Engineer: The target is a peptidase S24-like protein from Nonomuraea, possibly a single domain of it, and the binder is a nanobody.

Target sequence: MRVRVEGDSMRPGLMPGDWLLVRRGATVHPGDLVVARLPGDPGRLIVKRAQWHGRDGWWLESDNQRASGRRDSWDFGPVSDIVGRVVLRYWPLMRRRQEP

Starting nanobody: QGQLVESGGGLVQPGGSLRLSCADAGSNFASYNMGWYRQAPGKERELVARIYNNGVTKYADFVKGRFTISRDNAKSTLYLQMNSLKPEDTAMYYCAKFVWPSIYSYKTYWGQGTRVTVSA

Where do they meet?

Analyst: The nanobody's CDR2 loop faces target Glu61, Gln65, Arg66 and Trp74, while CDR3 reaches target Gly31, Arg49, Gln51, Leu88 and Arg89. Numbering runs sequentially along each chain. All structures and outcomes here are predictions, with no binding measurements behind them.

Engineer: Take nanobody Tyr106 to Phe, in CDR3. The tyrosine rests on target Gly31 and hydrogen-bonds to Gln51.

Analyst: The edit is computed to be favorable, and this variant becomes the baseline for further edits. Phe106 loses the hydrogen bond but lies against target Gly31, Arg49 and Gln51, so ring packing may make up for the missing hydroxyl.

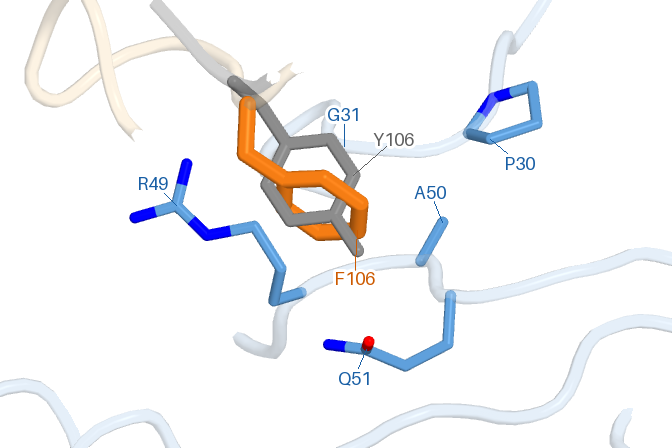
Tyr106 to Phe near target Gly31, Arg49 and Gln51, with the old side chain gray, the new one orange and target residues blue. The close-ups each come from a single predicted structure, whose polar contacts are dashed; only those that persist from model to model count as bonds in the text.

Engineer: What about Tyr52 to Phe, Tyr59 to Lys and Tyr104 to Asn? In CDR2, Tyr52 hydrogen-bonds to target Glu61 and Trp74, and Tyr59 grazes Trp74. In CDR3, Tyr104 touches target Leu88 and bonds to Arg89's backbone.

Analyst: The variant underperforms badly in silico, and no reliable pose emerges. Losing the hydrogen bonds of two tyrosines could be responsible, but the edits cannot be separated.

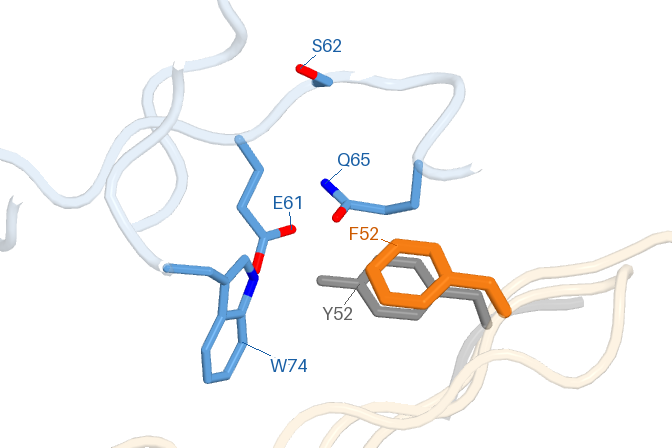
Tyr52 to Phe beside target Glu61, Gln65 and Trp74.

Engineer: And Lys58 to Trp, Ile103 to Leu and Ser105 to Thr? Lys58, in CDR2, leans on target Trp74. In CDR3, Ile103 touches target Gly13 and bonds through its backbone to Arg49, while Ser105 skims target Gly31 and Arg49.

Analyst: Together they are predicted to be very harmful. The nanobody's placement is too uncertain for contacts to explain why.

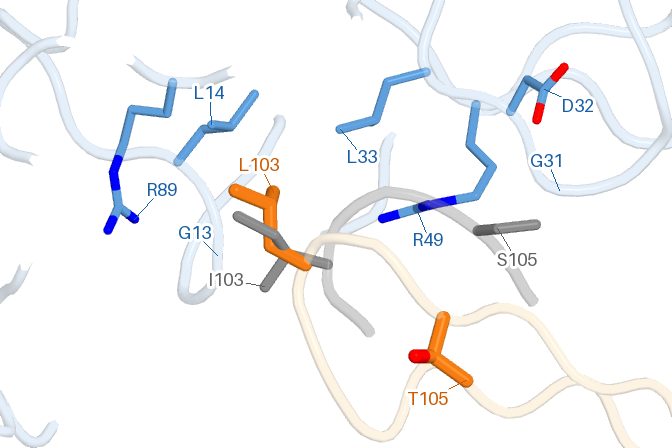
Ile103 to Leu and Ser105 to Thr near target Gly13, Asp32 and Arg49.

Engineer: Consider Lys58 to Arg with Phe98 to Asp. The lysine lies against target Trp74, and Phe98, in CDR3, has no stable contact.

Analyst: This pair is predicted to boost binding greatly and becomes the baseline. Arg58 stays on target Trp74 and hydrogen-bonds to Gln65's side chain and backbone, despite the nearby positive charge of target Arg70. Asp98 only brushes target Gln51, and nanobody Ser105 gains a bond to target Asp32. Arginine's extra hydrogen-bond donors plausibly help, though neither edit is isolated.

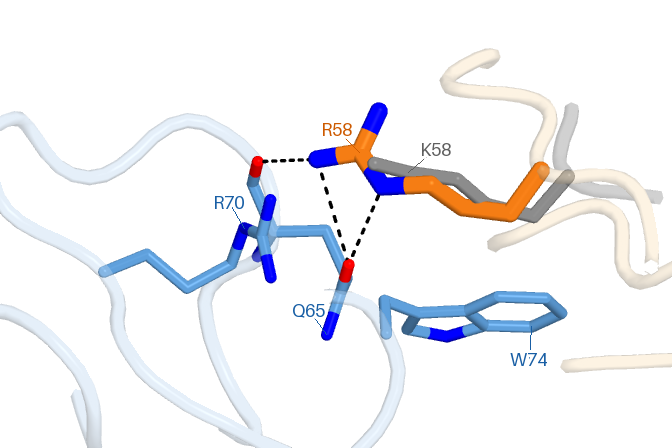
Lys58 to Arg among target Gln65, Arg70 and Trp74.

Engineer: How do Asn54 to Ser, Ser105 to His and Phe106 to Tyr fare? Asn54, in CDR2, touches target Arg66 and bonds to it through the backbone. Ser105 bonds to target Asp32, and Phe106 covers target Gly31, Arg49 and Gln51.

Analyst: They are predicted to be harmless but no improvement, so the baseline stays. Ser54 and His105 keep their partners, and Tyr106 regains the bond to target Gln51. Those preserved contacts probably explain the tie.

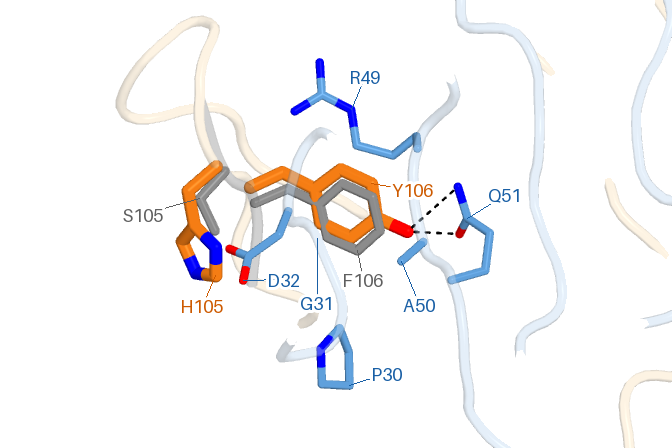
Phe106 to Tyr and Ser105 to His near target Gly31, Asp32 and Gln51.

Engineer: Now Arg50 to Lys, Ser105 to Leu and Phe106 to Ser. Arg50, in CDR2, forms a salt bridge with target Glu61 and contacts Gln51 and Trp74. The other two hold target Asp32 and the Gly31 patch.

Analyst: The variant performs about equally in silico and is not kept. Lys50 preserves the salt bridge, Leu105 loses the bond to target Asp32, and Ser106 retains only a backbone bond to target Gly31. This suggests that the side chains at 105 and 106 have some latitude.

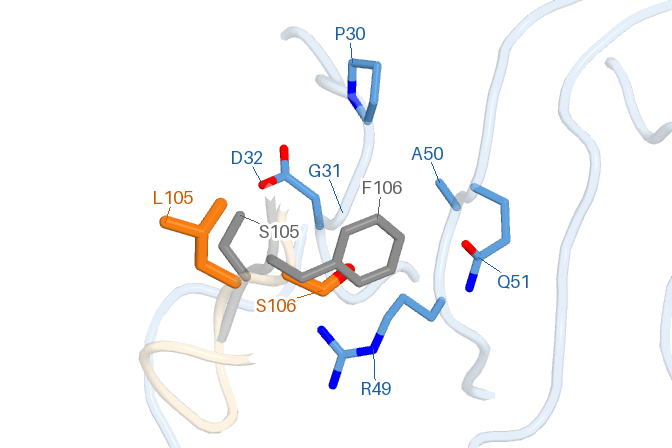
Phe106 to Ser and Ser105 to Leu near target Gly31, Asp32 and Arg49.

Engineer: What of Asn54 to Ser, Ile103 to Asp and Phe106 to Tyr? Their backbones bond to target Arg66, Arg49 and Gly31, respectively.

Analyst: That combination is computed to be unfavorable. Asp103 loses the backbone bond and forms no salt bridge with the target arginines nearby. The other two edits appeared in a neutral variant, making the aspartate the likeliest cause.

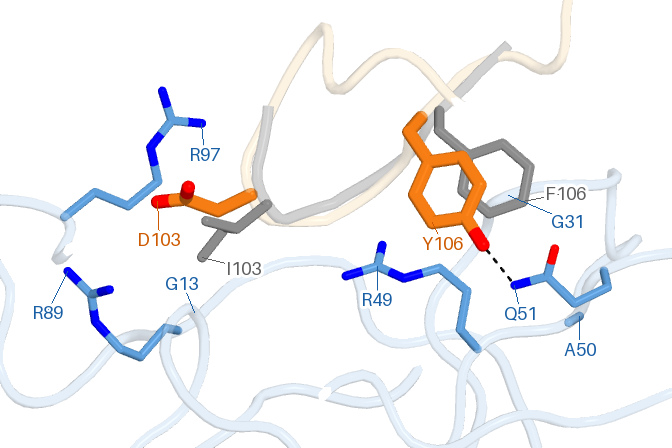
Phe106 to Tyr and Ile103 to Asp near target Arg49, Gln51 and Arg89.

Engineer: Suppose Asn54 to Ser and Phe106 to Tyr, at target Arg66 and Gly31, come with Pro101 to Thr. That CDR3 proline has no lasting target contact.

Analyst: This variant outperforms the baseline in silico and replaces it. Ser54 and Tyr106 keep their backbone bonds, and Thr101 makes no steady contact either. Nanobody Tyr37 gains a hydrogen bond to target Gln51, and nanobody Tyr104 a backbone bond to target Arg49. Removing a rigid proline may let the loop settle, but that edit is not tested alone.

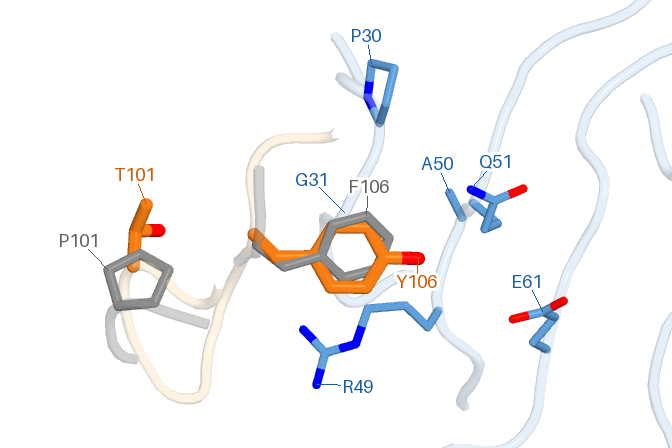
Phe106 to Tyr and Pro101 to Thr with target Gly31, Arg49 and Gln51.

Engineer: Next, Ile103 to Tyr and Ser105 to Asn. Ile103's backbone bonds to target Arg49, and Ser105 bonds to target Asp32.

Analyst: The pair is predicted to diminish binding sharply. Both bonds disappear, as does the backbone pairing of nanobody Tyr104 with target Leu33. Tyr103 merely grazes target Pro12 and Gly13, and its bulk may push the loop out of place.

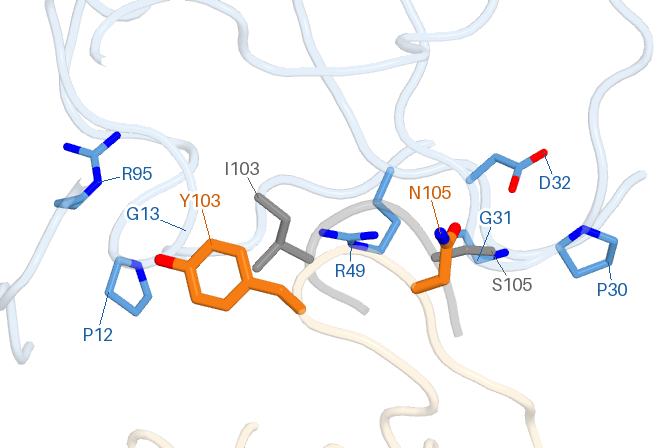
Ile103 to Tyr and Ser105 to Asn near target Gly13, Asp32 and Arg49.

Engineer: And Tyr52 to Phe with Tyr104 to Ala? Tyr52 bonds to target Glu61 and Trp74. Tyr104's ring sits on target Val86 and Leu88, with its hydroxyl reaching Arg89's backbone.

Analyst: These are computed to be strongly unfavorable. Phe52 still rests on target Glu61 and Gln65 but loses both hydrogen bonds. Ala104 keeps only backbone bonds, to target Leu33 and Arg49. Either the missing hydroxyl at 52 or the uncovered hydrophobic patch could account for the drop.

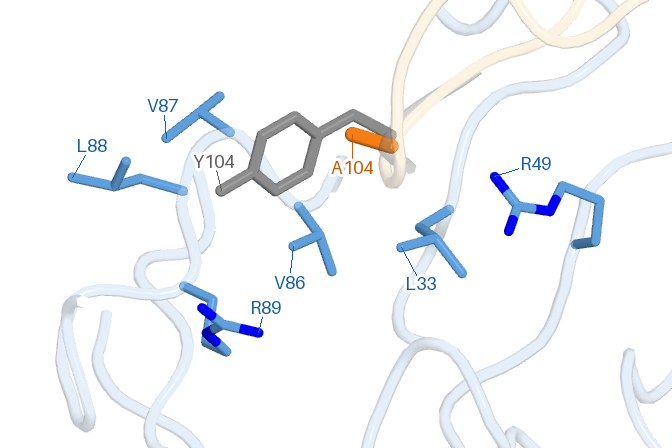
Tyr104 to Ala beside target Val86, Leu88 and Arg89.

Engineer: What happens with Arg58 to Lys and Asp98 to Ser? Arg58 bonds to target Gln65, and in this baseline Asp98 bonds to target Gln51.

Analyst: The variant underperforms in silico. Lys58 keeps only its contact with target Trp74, Ser98 has no stable partner, and nanobody Tyr37 loses its bond to target Gln51. A thinner hydrogen-bond network around the two glutamines is the likely cost.

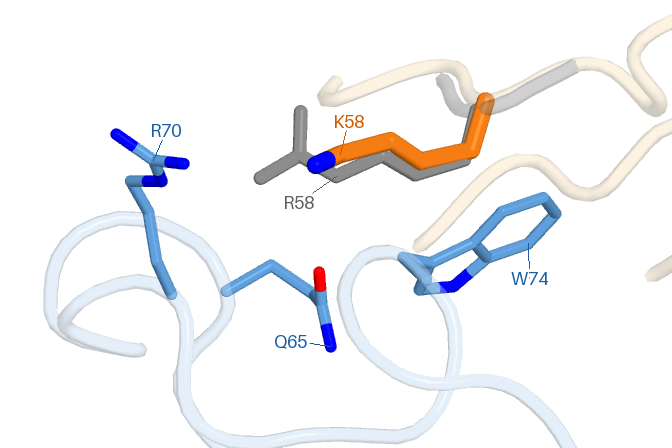
Arg58 to Lys among target Gln65, Arg70 and Trp74.

Engineer: Take Val56 to Ala and Tyr104 to Ser. Val56, in CDR2, rests on target Gln65 and Arg66, and Tyr104 covers target Val86 and Leu88.

Analyst: They are predicted to be very harmful. Ala56 hardly reaches its neighbors, and Ser104 retains just the backbone bond to target Arg49. Both replacements are probably too small to maintain the packing.

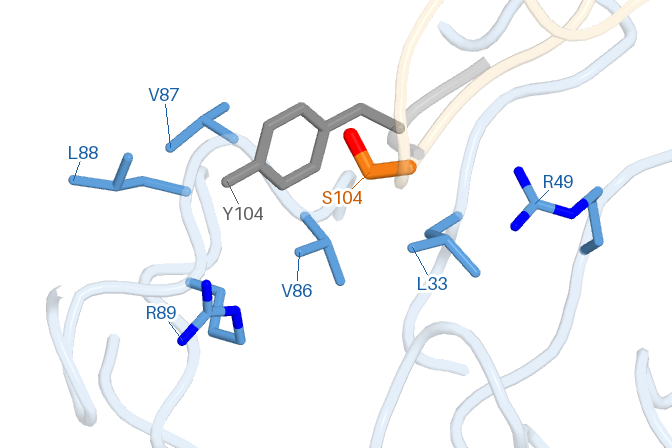
Tyr104 to Ser near target Leu33, Val86 and Leu88.

Engineer: How about Arg50 to Tyr, Tyr104 to Pro and Ser105 to Thr? The old residues engage target Glu61, the Leu88 patch and Asp32, respectively.

Analyst: This set is computed to be highly unfavorable, with no dependable pose to inspect. Tyrosine cannot form the salt bridge, and proline lacks a backbone amide hydrogen, so either might disrupt the interface.

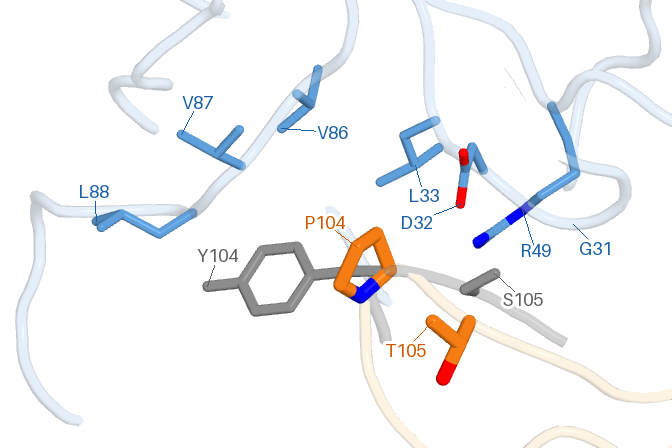
Tyr104 to Pro and Ser105 to Thr with target Asp32, Leu33 and Leu88.

Engineer: Consider Arg58 to Tyr, Tyr104 to Met and Ser105 to Arg. Those positions currently hold target Gln65, the Leu88 patch and Asp32.

Analyst: The variant underperforms by a wide margin in silico, despite reasonable contacts. Tyr58 bonds to target Gln65 and Arg70, and Arg105 forms a salt bridge with target Asp32, though close to target Arg85. Met104 still covers target Val86 and Leu88 but loses the bonds to Leu33 and Arg89. Hydrophobic contact alone may be insufficient there, and charge repulsion could add to the cost.

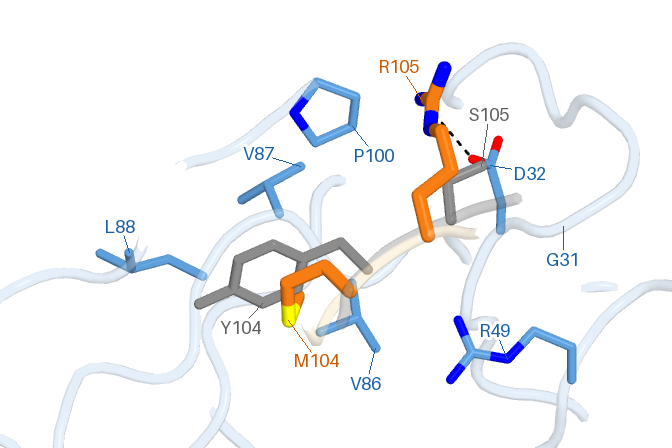
Tyr104 to Met and Ser105 to Arg near target Asp32, Val86 and Leu88.

Engineer: What about Tyr52 to Lys, Ser54 to Asp and Tyr104 to Asn? Tyr52 bonds to target Glu61 and Trp74, Ser54's backbone to target Arg66, and Tyr104 to target Leu33, Arg49 and Arg89.

Analyst: They are predicted to diminish binding greatly, and the pose shifts. Lys52 sits near the like charge of target Arg70, while Asp54 and Asn104 have no steady contacts. Weakening both loops at once probably lets the nanobody slide.

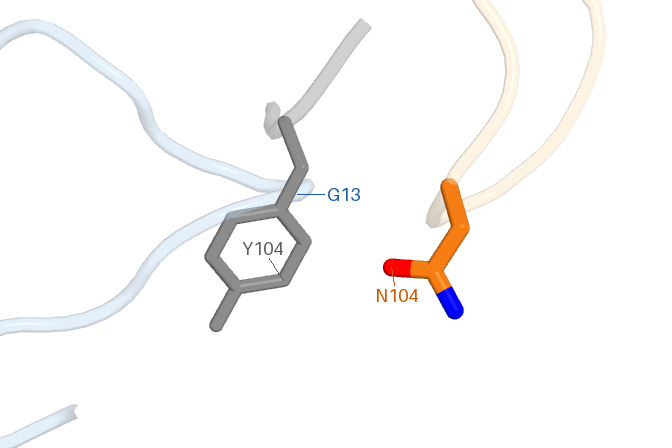
Tyr104 to Asn near target Gly13, with the old binder laid onto the new pose.

Engineer: And Arg58 to Glu, Tyr104 to Leu and Tyr106 to Ser? Arg58 bonds to target Gln65, while the two rings cover the target's Leu88 and Gly31 patches.

Analyst: These are computed to be strongly unfavorable, again with a shifted pose. Glu58 pairs with target Arg70 but loses Gln65, and Leu104 and Ser106 make only backbone bonds. The new salt bridge apparently cannot repay those losses.

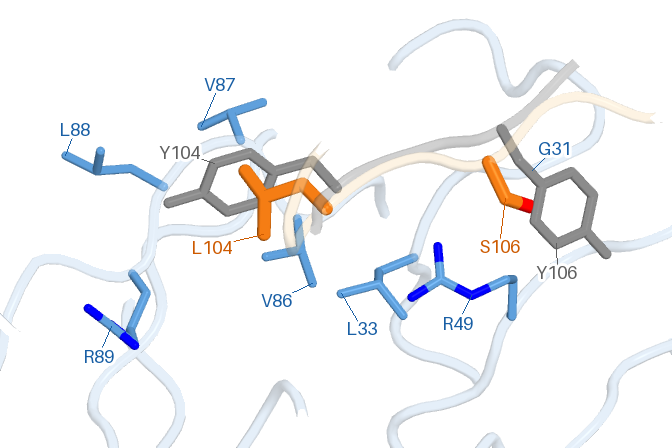
Tyr104 to Leu and Tyr106 to Ser near target Gly31, Arg49 and Leu88.

Engineer: Take Tyr59 to Met, Asp98 to Leu and Ile103 to Phe. Tyr59 grazes target Trp74, Asp98 bonds to target Gln51, and Ile103's backbone bonds to target Arg49.

Analyst: The combination is predicted to be very harmful. Met59 makes the same light contact, but Leu98's side chain cannot hydrogen-bond. Phe103 settles on target Gly13 and Leu14 and gives up Arg49. The lost polar contacts seem to outweigh the added packing.

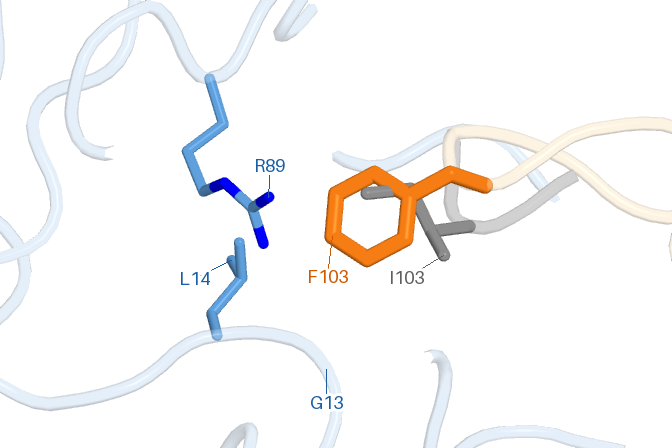
Ile103 to Phe beside target Gly13, Leu14 and Arg89.

Engineer: Which variant ranks highest overall?

Analyst: The one carrying Asn54 to Ser, Lys58 to Arg, Phe98 to Asp and Pro101 to Thr, with position 106 back at tyrosine. It far outperforms the start in silico, and its interface is predicted with confidence.

Its sequence: QGQLVESGGGLVQPGGSLRLSCADAGSNFASYNMGWYRQAPGKERELVARIYNSGVTRYADFVKGRFTISRDNAKSTLYLQMNSLKPEDTAMYYCAKDVWTSIYSYKTYWGQGTRVTVSA

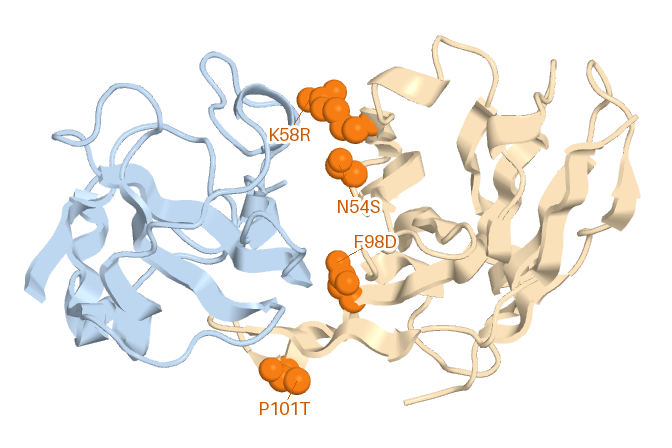
The whole final complex, with the target pale blue, the nanobody pale orange and side chains that differ from the start as orange spheres.

Engineer: So what does this target want from a binder?

Analyst: In CDR3, the predictions favor Tyr104, whose ring covers target Val86 and Leu88 while its hydroxyl reaches Arg89's backbone. Every variant replacing it fares far worse, though always alongside other edits. They also favor Ile103, with its backbone bond to target Arg49, and a hydrogen-bond acceptor such as Asp98 facing target Gln51.

In CDR2, they favor a positive side chain at 50 for target Glu61, Tyr52 for target Glu61 and Trp74, and Arg58 for target Gln65. Framework residues Tyr37, Glu44 and Leu47 add contacts with target Gln51, Arg55 and Trp74, respectively.

Nanobody positions 54, 105 and 106 appear more tolerant. The predictions argue against aspartate or an aromatic ring at 103, against replacing the tyrosines at 52 and 104, and against trading several hydrogen bonds for a single salt bridge.